# Side-chain swaps in a minibinder for a CBS domain-containing protein

A tryptophan, the only one in the target's sequence, sits on a helix in the binding site, among leucines, methionines and a scattering of polar and charged residues. The target is a CBS domain-containing protein from Pseudomonadota, and the sequence may represent just one domain of it.

Target sequence: MAFIEAVVEEIIPVAQQRLVTIRDDAPLLEAAKFLDGRHINLVVVCDQDGAMVGIITRTDVVRMMAVCQGCGCTVPVATVMTKDVIYCHPNYLLRDVWATMKEKNLLHVPIVDENFKPLGVINARDALLVLMEKAEFESSLLRDYVMNVGYR

The binder has 70 residues and meets the target with two helices and the loop between them.

Starting design: GEAQLARLQREMPRQMRRAWALQAAVEAAGGFDVPKIREVLRMFDEILVFFRKVAAERLKVDEAKAARNN

The predicted pose of the binder on its target:
């Protein structure tokens, strides 16, 4: 039995630092510039209301370049983005998101609110660290309880 | 007991360093190599299992100490 389950909300302070968004009508070149950096592996694509409508990865850029006839960098990101996005909400259990990441082979999962506004991007390393921290905290509480019973 | 706890605690940092290095390499190469992504996630899951084993063994040691003090 888990004493305290980590929820996605707890990782948002770290995950929001990984968030990069782009409008769905922006040219692919703008997304590619973000993805050229080592620290950004996923760009969230938003509609004009700021709601997530897709994601774009380096794979999406490469796939477009493979079929480009010399104009690929100017196509809207909406034409190349991944629309069937695996995402999560702040009230989800981090354990369940972790299980999904393993099942779907995902290193990153976007976080959205109830209106699909992006809040951040979970990286697998960040999720691991939070899950480890929760397990250590639970162990510490059990040790304190056991030691207090034995002090008398 | 305590010898097993010490062994587990020494192994944990080694596993973490290995897994983090592999993830960094996957991300530097573009982050789309599915077989390598699967390996990173498997290694992370093993780290979580190891961490829970360390916590469980520590609890057994603490319970034994508490029992001796009664």
């Amino acid at each position: 039995m888990a004493f305290i389950e980590a929820v996605v909300e707890e990782i948002i302070p770290v995950a929001q630092q990984r968030l990069v968004t782009i409008r769905d009508d922006a040219p692919l070149l703008e997304a590619a510039k973000f993805l050229d950096g080592r620290h950004i592996n996923l760009v969230v694509v938003c509609d004009q209301d700021g709601a997530m409508v897709g994601i774009i990865t380096r794979t999406d850029v490469v796939r477009m370049m493979a079929v480009c006839q010399g104009c690929g960098c100017t196509v809207p990101v909406a034409t190349v983005m991944t629309k069937d996005v695996i995402y999560c909400h702040p009230n989800y259990l981090l354990r369940d998101v972790w299980a999904t990441m393993k099942e779907k082979n995902l290193l990153h999962v976007p976080i959205v609110d109830e209106n699909f506004k992006p809040l951040g991007v979970i990286n697998a390393r960040d999720a691991l660290l939070v899950l480890m921290e929760k397990a250590e905290f639970e162990s510490s509480l059990l040790r304190d309880y056991v030691m207090n019973v034995g002090y008398r | 007991g305590e010898a097993q706890l010490a062994r587990l605690q020494r192994e944990m940092p080694r596993q973490m360093r290995r897994a983090w290095a592999l993830q960094a390499a996957v991300e530097a190469a573009g982050g789309f190599d599915v077989p390598k992504i699967r390996e990173v996630l498997r290694m992370f899951d093993e780290i979580l299992v190891f961490f829970r084993k360390v916590a469980a063994e520590r609890l057994k040691v603490d319970e034994a100490k508490a029992a001796r003090n009664n």

All structures here are computed, and each swap's effect on binding is estimated from them, not measured. Every step modifies the best design so far.

## Step 1: L48E

From what the model says, L48E likely weakens binding severely. On the binder's second helix, L48 rests against the target's L128, L131 and M132; with glutamate there, the binder cannot be placed reliably. The probable reason is that a carboxylate must shed water to enter this nonpolar patch and gets little in return. Leucine stays.

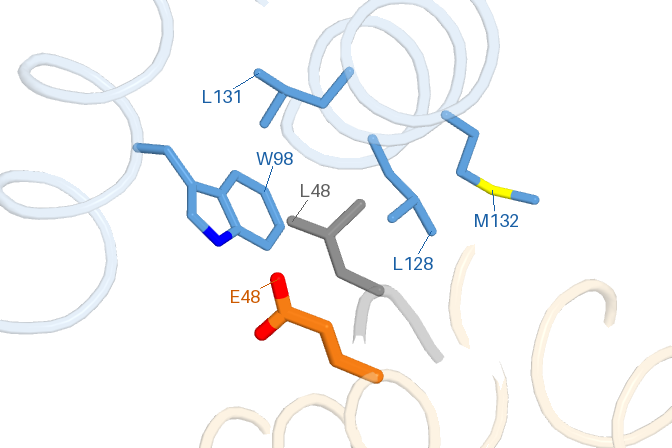
L48E laid onto the earlier pose, with the old side chain in gray, the new one in orange and target residues W98, L128, L131 and M132 in blue. Each close-up shows one of several predicted models, with close polar atoms joined by dashes; the description keeps to bonds found in a majority of the models.

## Step 2: E27R

Predicted engagement of the target wanes sharply in the E27R variant. On the binder's first helix, E27 touches target N41, hydrogen-bonds to target N123 and makes a backbone hydrogen bond with target R58. The variant has no dependable bound pose. Arginine is longer, reverses the charge and cannot replace glutamate as a hydrogen-bond acceptor, any of which could matter near the target's own arginines. E27 is retained.

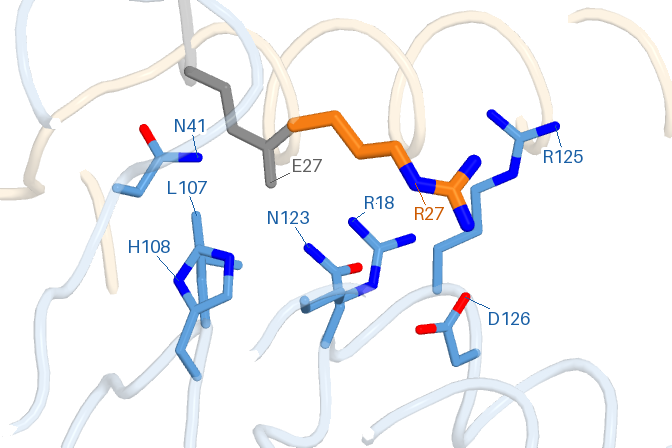
E27R laid onto the earlier pose, among target residues including N41, H108, N123 and R125.

## Step 3: L59E

With L59E introduced, computed affinity holds steady. Late in the second helix, binder L59 contacts target L142, whereas the glutamate meets target A2 in a shifted pose. Binder W20 gains target L128, but binder F51 loses target A135, and binder D62 loses its packing and salt bridge with target R143. These changes may offset one another, and the swap is not kept.

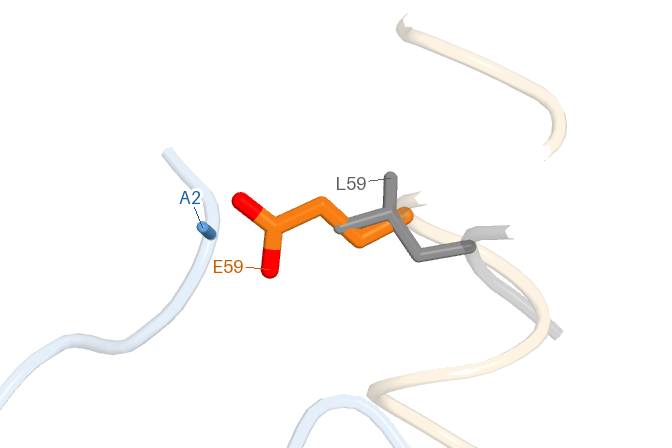
L59E beside target A2, with the old binder laid onto the new pose.

## Step 4: I37L

Per the model, binding after I37L moves downward. Binder I37, early in the second helix, lies against N105 and L107 in a target loop, and the variant's placement is uncertain. Leucine is the same size as isoleucine but branches farther from the backbone, so shape appears to count here as well as hydrophobicity. The starting design remains the best so far.

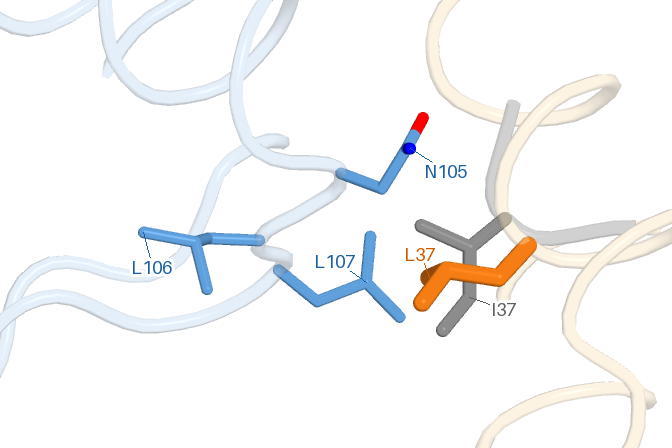
I37L beside target N105, L106 and L107.

## Step 5: F51H

Swapping in F51H is expected to make a stronger binder. On the second helix, phenylalanine lies across the target's M132, A135 and E136. Histidine keeps only M132 of these, but adds a hydrogen bond to its backbone. A ring that can both pack and hydrogen-bond plausibly suits this partly polar surface. F51H is carried forward.

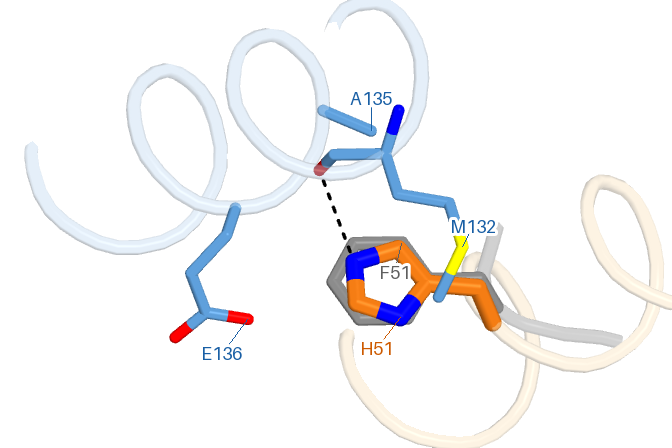
F51H with target M132, A135 and E136.

## Step 6: W20Q

Were the binder to take on W20Q, the predicted result would be essentially no change in binding. The first-helix tryptophan touches target R125 and L129, while glutamine reaches only R125. Target L128 also trades its contact with binder I47 for one with binder M16. The large indole apparently offers little net advantage over a flexible amide. The swap is set aside.

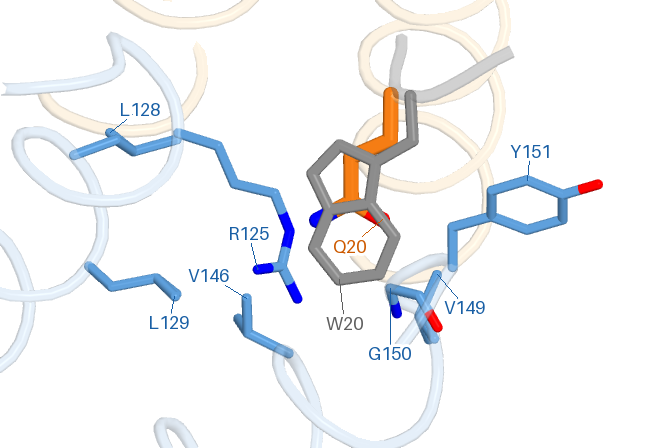
W20Q with target residues including R125, L128 and L129.

## Step 7: A28R

The model suggests that A28R likely has no real effect on binding. Alanine and arginine alike only graze target R58 from this first-helix position. Elsewhere, the binder's own R58 parts from target R143, removing both a packing contact and a close approach of like charges. The new arginine seems to find no useful partner, and alanine stays.

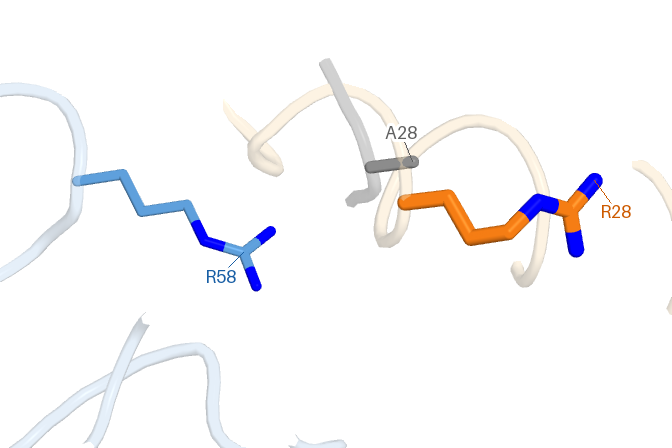
A28R near target R58.

## Step 8: W20F

Modelled engagement of the target intensifies with W20F. Phenylalanine preserves the contact with target R125 and lies against target L128 in place of L129. Since glutamine merely matches tryptophan, neither smaller size nor aromatic character alone accounts for the gain. A compact nonpolar ring may simply fit this spot better than either. W20F joins F51H in the best design so far.

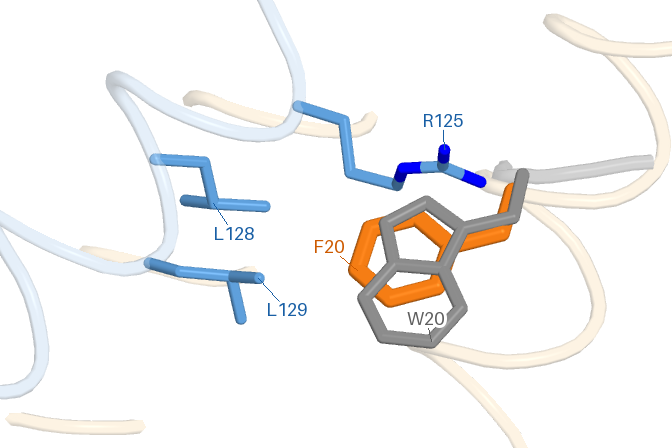
W20F with target R125, L128 and L129.

## Step 9: E63K

With E63K in place, predicted affinity stays about level. Near the end of the second helix, either side chain leans on target V146, and binder R58 loses a contact with target R143. Tolerance of a charge reversal suggests that the valine meets the hydrocarbon stem common to both residues. The swap is not adopted.

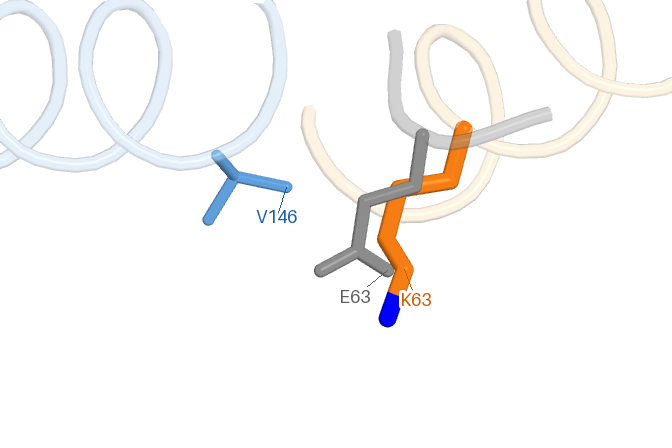
E63K beside target V146.

## Step 10: L41F

Relative to the best design so far, computed binding after L41F moves upward. On the second helix, leucine contacts the target's K102, N105 and L107. Phenylalanine gives up N105, keeps the others and extends to target W98, M101, L106 and A124. The broader ring probably fills a largely nonpolar pocket that leucine leaves partly empty.

New hydrogen bonds may help too, from binder Q23 to the backbone of target R125 and from binder R38 to target N105. L41F is carried forward.

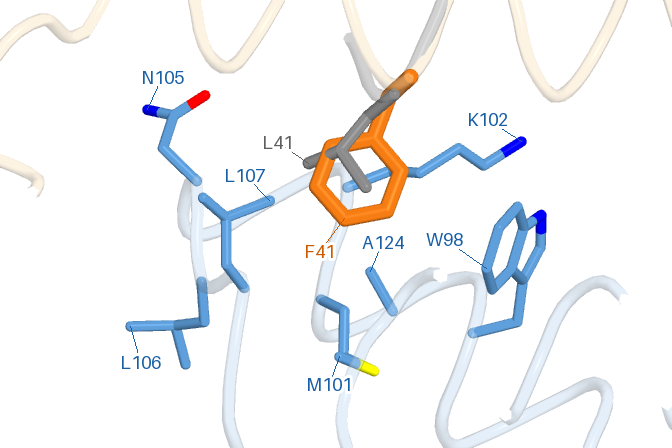
L41F among target W98, M101, K102, N105, L106, L107 and A124.

## Step 11: V26R

Swapping in V26R is predicted to leave a far weaker binder. At this first-helix position, both valine and arginine only brush target L107, so the contacts do not explain the loss. A long, charged side chain might disturb the binder's own packing, but that is conjecture. Valine stays.

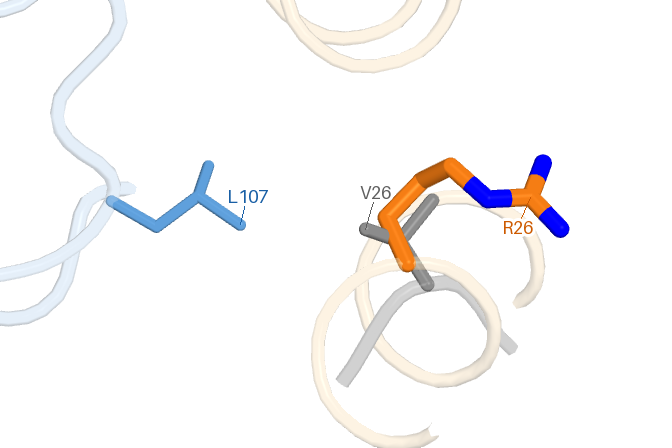
V26R near target L107.

## Step 12: F44Y and A55L

Were the binder to take on F44Y and A55L together, the expected result would be improved binding. Both lie on the second helix. Tyrosine keeps phenylalanine's contacts with target W98, A124, R125 and L128. Alanine scarcely reaches target S139, whereas leucine settles against A135, E136 and S139. Meanwhile, binder H51 transfers its hydrogen bond from the backbone of target M132 to target E136.

The leucine's added packing is an attractive explanation, but neither swap is tested alone, so the credit belongs to the pair. Both are kept.

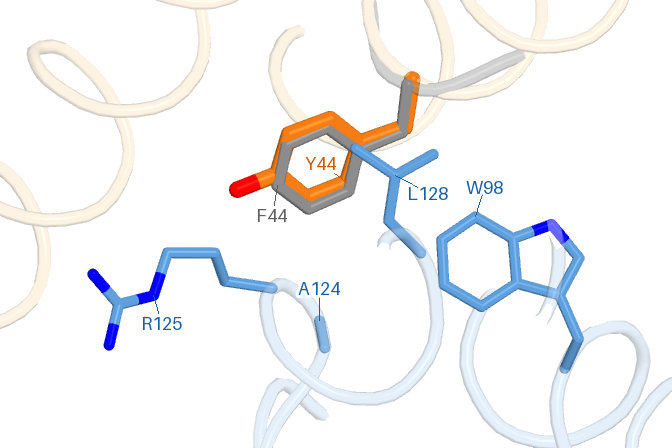
F44Y with target W98, A124, R125 and L128.

## Step 13: F32T

From what the model says, F32T likely leaves binding as it is. In the binder's loop, threonine touches target T59, as phenylalanine does. Binder V26 now rests on target L107, and the backbone of binder G30 hydrogen-bonds to target T59. These additions bring no clear benefit, perhaps because they only compensate for the missing ring. F32 remains.

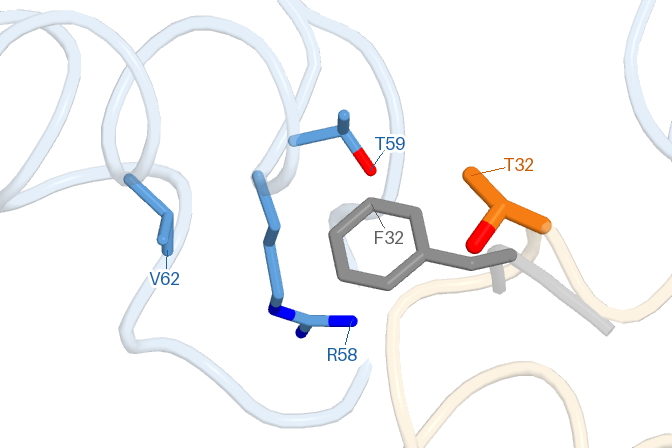
F32T with target R58, T59 and V62.

## Step 14: E63Q

Predicted engagement of the target persists nearly unchanged with E63Q. Glutamine retains glutamate's shape and its contact with target V146 while dropping the charge. Together with the lysine result, this suggests that charge matters little here. The swap is left behind.

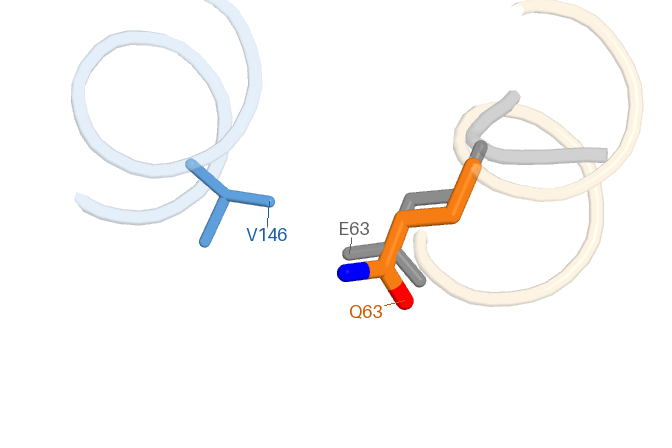
E63Q beside target V146.

## Step 15: F32Y

With F32Y introduced, modelled affinity holds steady. The ring in the binder's loop still lies against target T59, and the added hydroxyl gains no hydrogen bond to the target, so it presumably stays in water. Phenylalanine is retained.

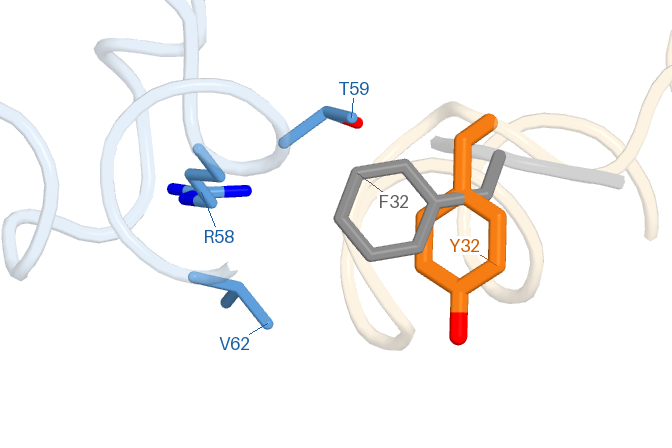
F32Y with target R58, T59 and V62.

## Step 16: F32D and L59I

Per the model, binding after F32D and L59I moves neither up nor down appreciably. In the loop, aspartate replaces packing against target T59 with a hydrogen bond to it. On the second helix, isoleucine keeps leucine's contacts with target L142 and R143. Elsewhere, binder V26 gains target L107, binder H51 bonds again to the backbone of target M132, and binder A66 loses target M147. Both positions seem tolerant, although opposing effects could cancel. Neither swap is kept.

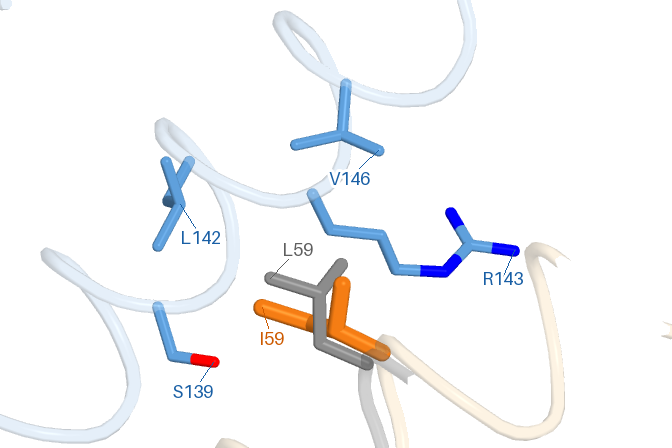
L59I with target S139, L142, R143 and V146.

## Step 17: E63N

Swapping in E63N is expected to leave an about equally good binder. The shorter asparagine hardly reaches target V146, on which glutamate rests. Since loosening this contact has no clear cost, it probably contributes little. E63 stays.

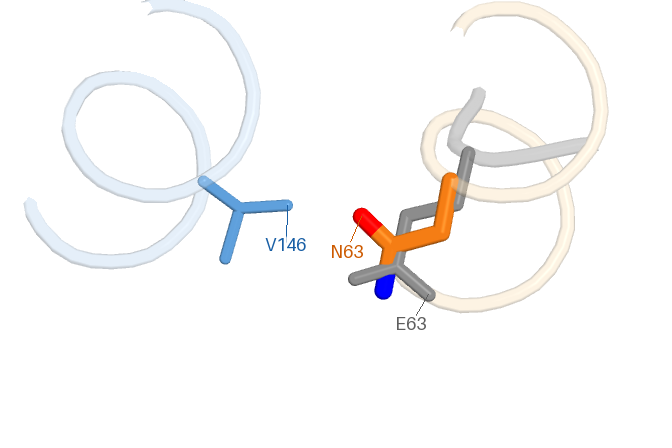
E63N near target V146.

## Step 18: M16V and F41V

Were the binder to take on M16V and F41V, the predicted result would be a large loss of binding. On the first helix, methionine reaches target M132, but valine finds no consistent partner. At binder position 41, valine retains only target K102, giving up W98, M101, L106, L107 and A124.

Binder Q23 and R38 lose their hydrogen bonds to target R125 and N105, respectively, and binder E27 no longer packs against target H108. Binder V40 gains target L107 and binder H51 bonds to the backbone of target M132, without making up the difference. An emptied pocket would agree with step 10, but the two swaps' effects cannot be separated. Both are discarded.

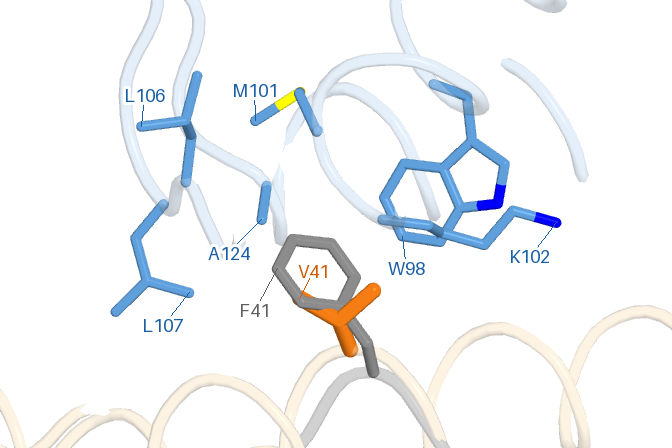
F41V among target W98, M101, K102, L106, L107 and A124.

## The resulting design and what the target favors

The best design overall comes from step 12. It carries W20F, L41F, F44Y, F51H and A55L, and is predicted to bind far better than the start, with a confidently modelled interface.

Final design: GEAQLARLQREMPRQMRRAFALQAAVEAAGGFDVPKIREVFRMYDEILVFHRKVLAERLKVDEAKAARNN

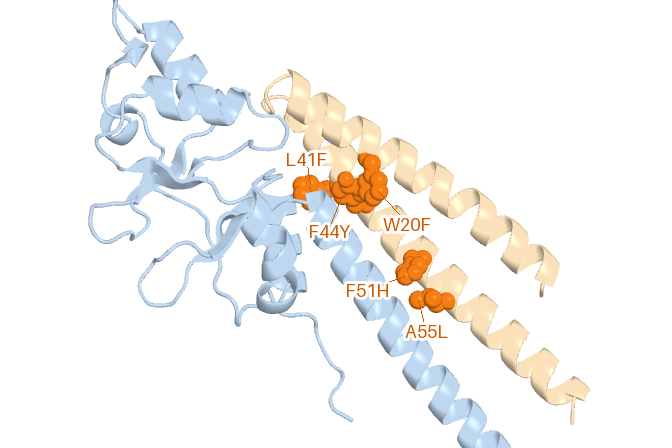
The whole final complex, with the target in pale blue, the binder in pale orange and side chains that differ from the start as orange spheres.

The predictions favor a closely fitted, largely nonpolar face on the binder's second helix: isoleucine at 37 against target N105 and L107, phenylalanine at 41 in the pocket beside target W98, an aromatic ring at 44, and leucine at 48 against target L128 and L131. On the first helix, they prefer phenylalanine at 20 to tryptophan or glutamine. Leucine at 55 extends the packing to target S139, though it is supported only together with tyrosine at 44.

Around this face, they favor hydrogen-bonding side chains: glutamate at binder position 27 for target H108 and N123, and histidine at 51 beside target M132 and E136. Binder Q23, R38 and D45 also make polar contacts, the last with target W98 and K102, but are never varied.

The predictions argue against glutamate at binder position 48, arginine at 26 or 27, leucine at 37, and shrinking 16 and 41 to valine together. Positions 28, 32, 59 and 63 accept every swap tried with little change in computed binding, so they appear to offer the most freedom.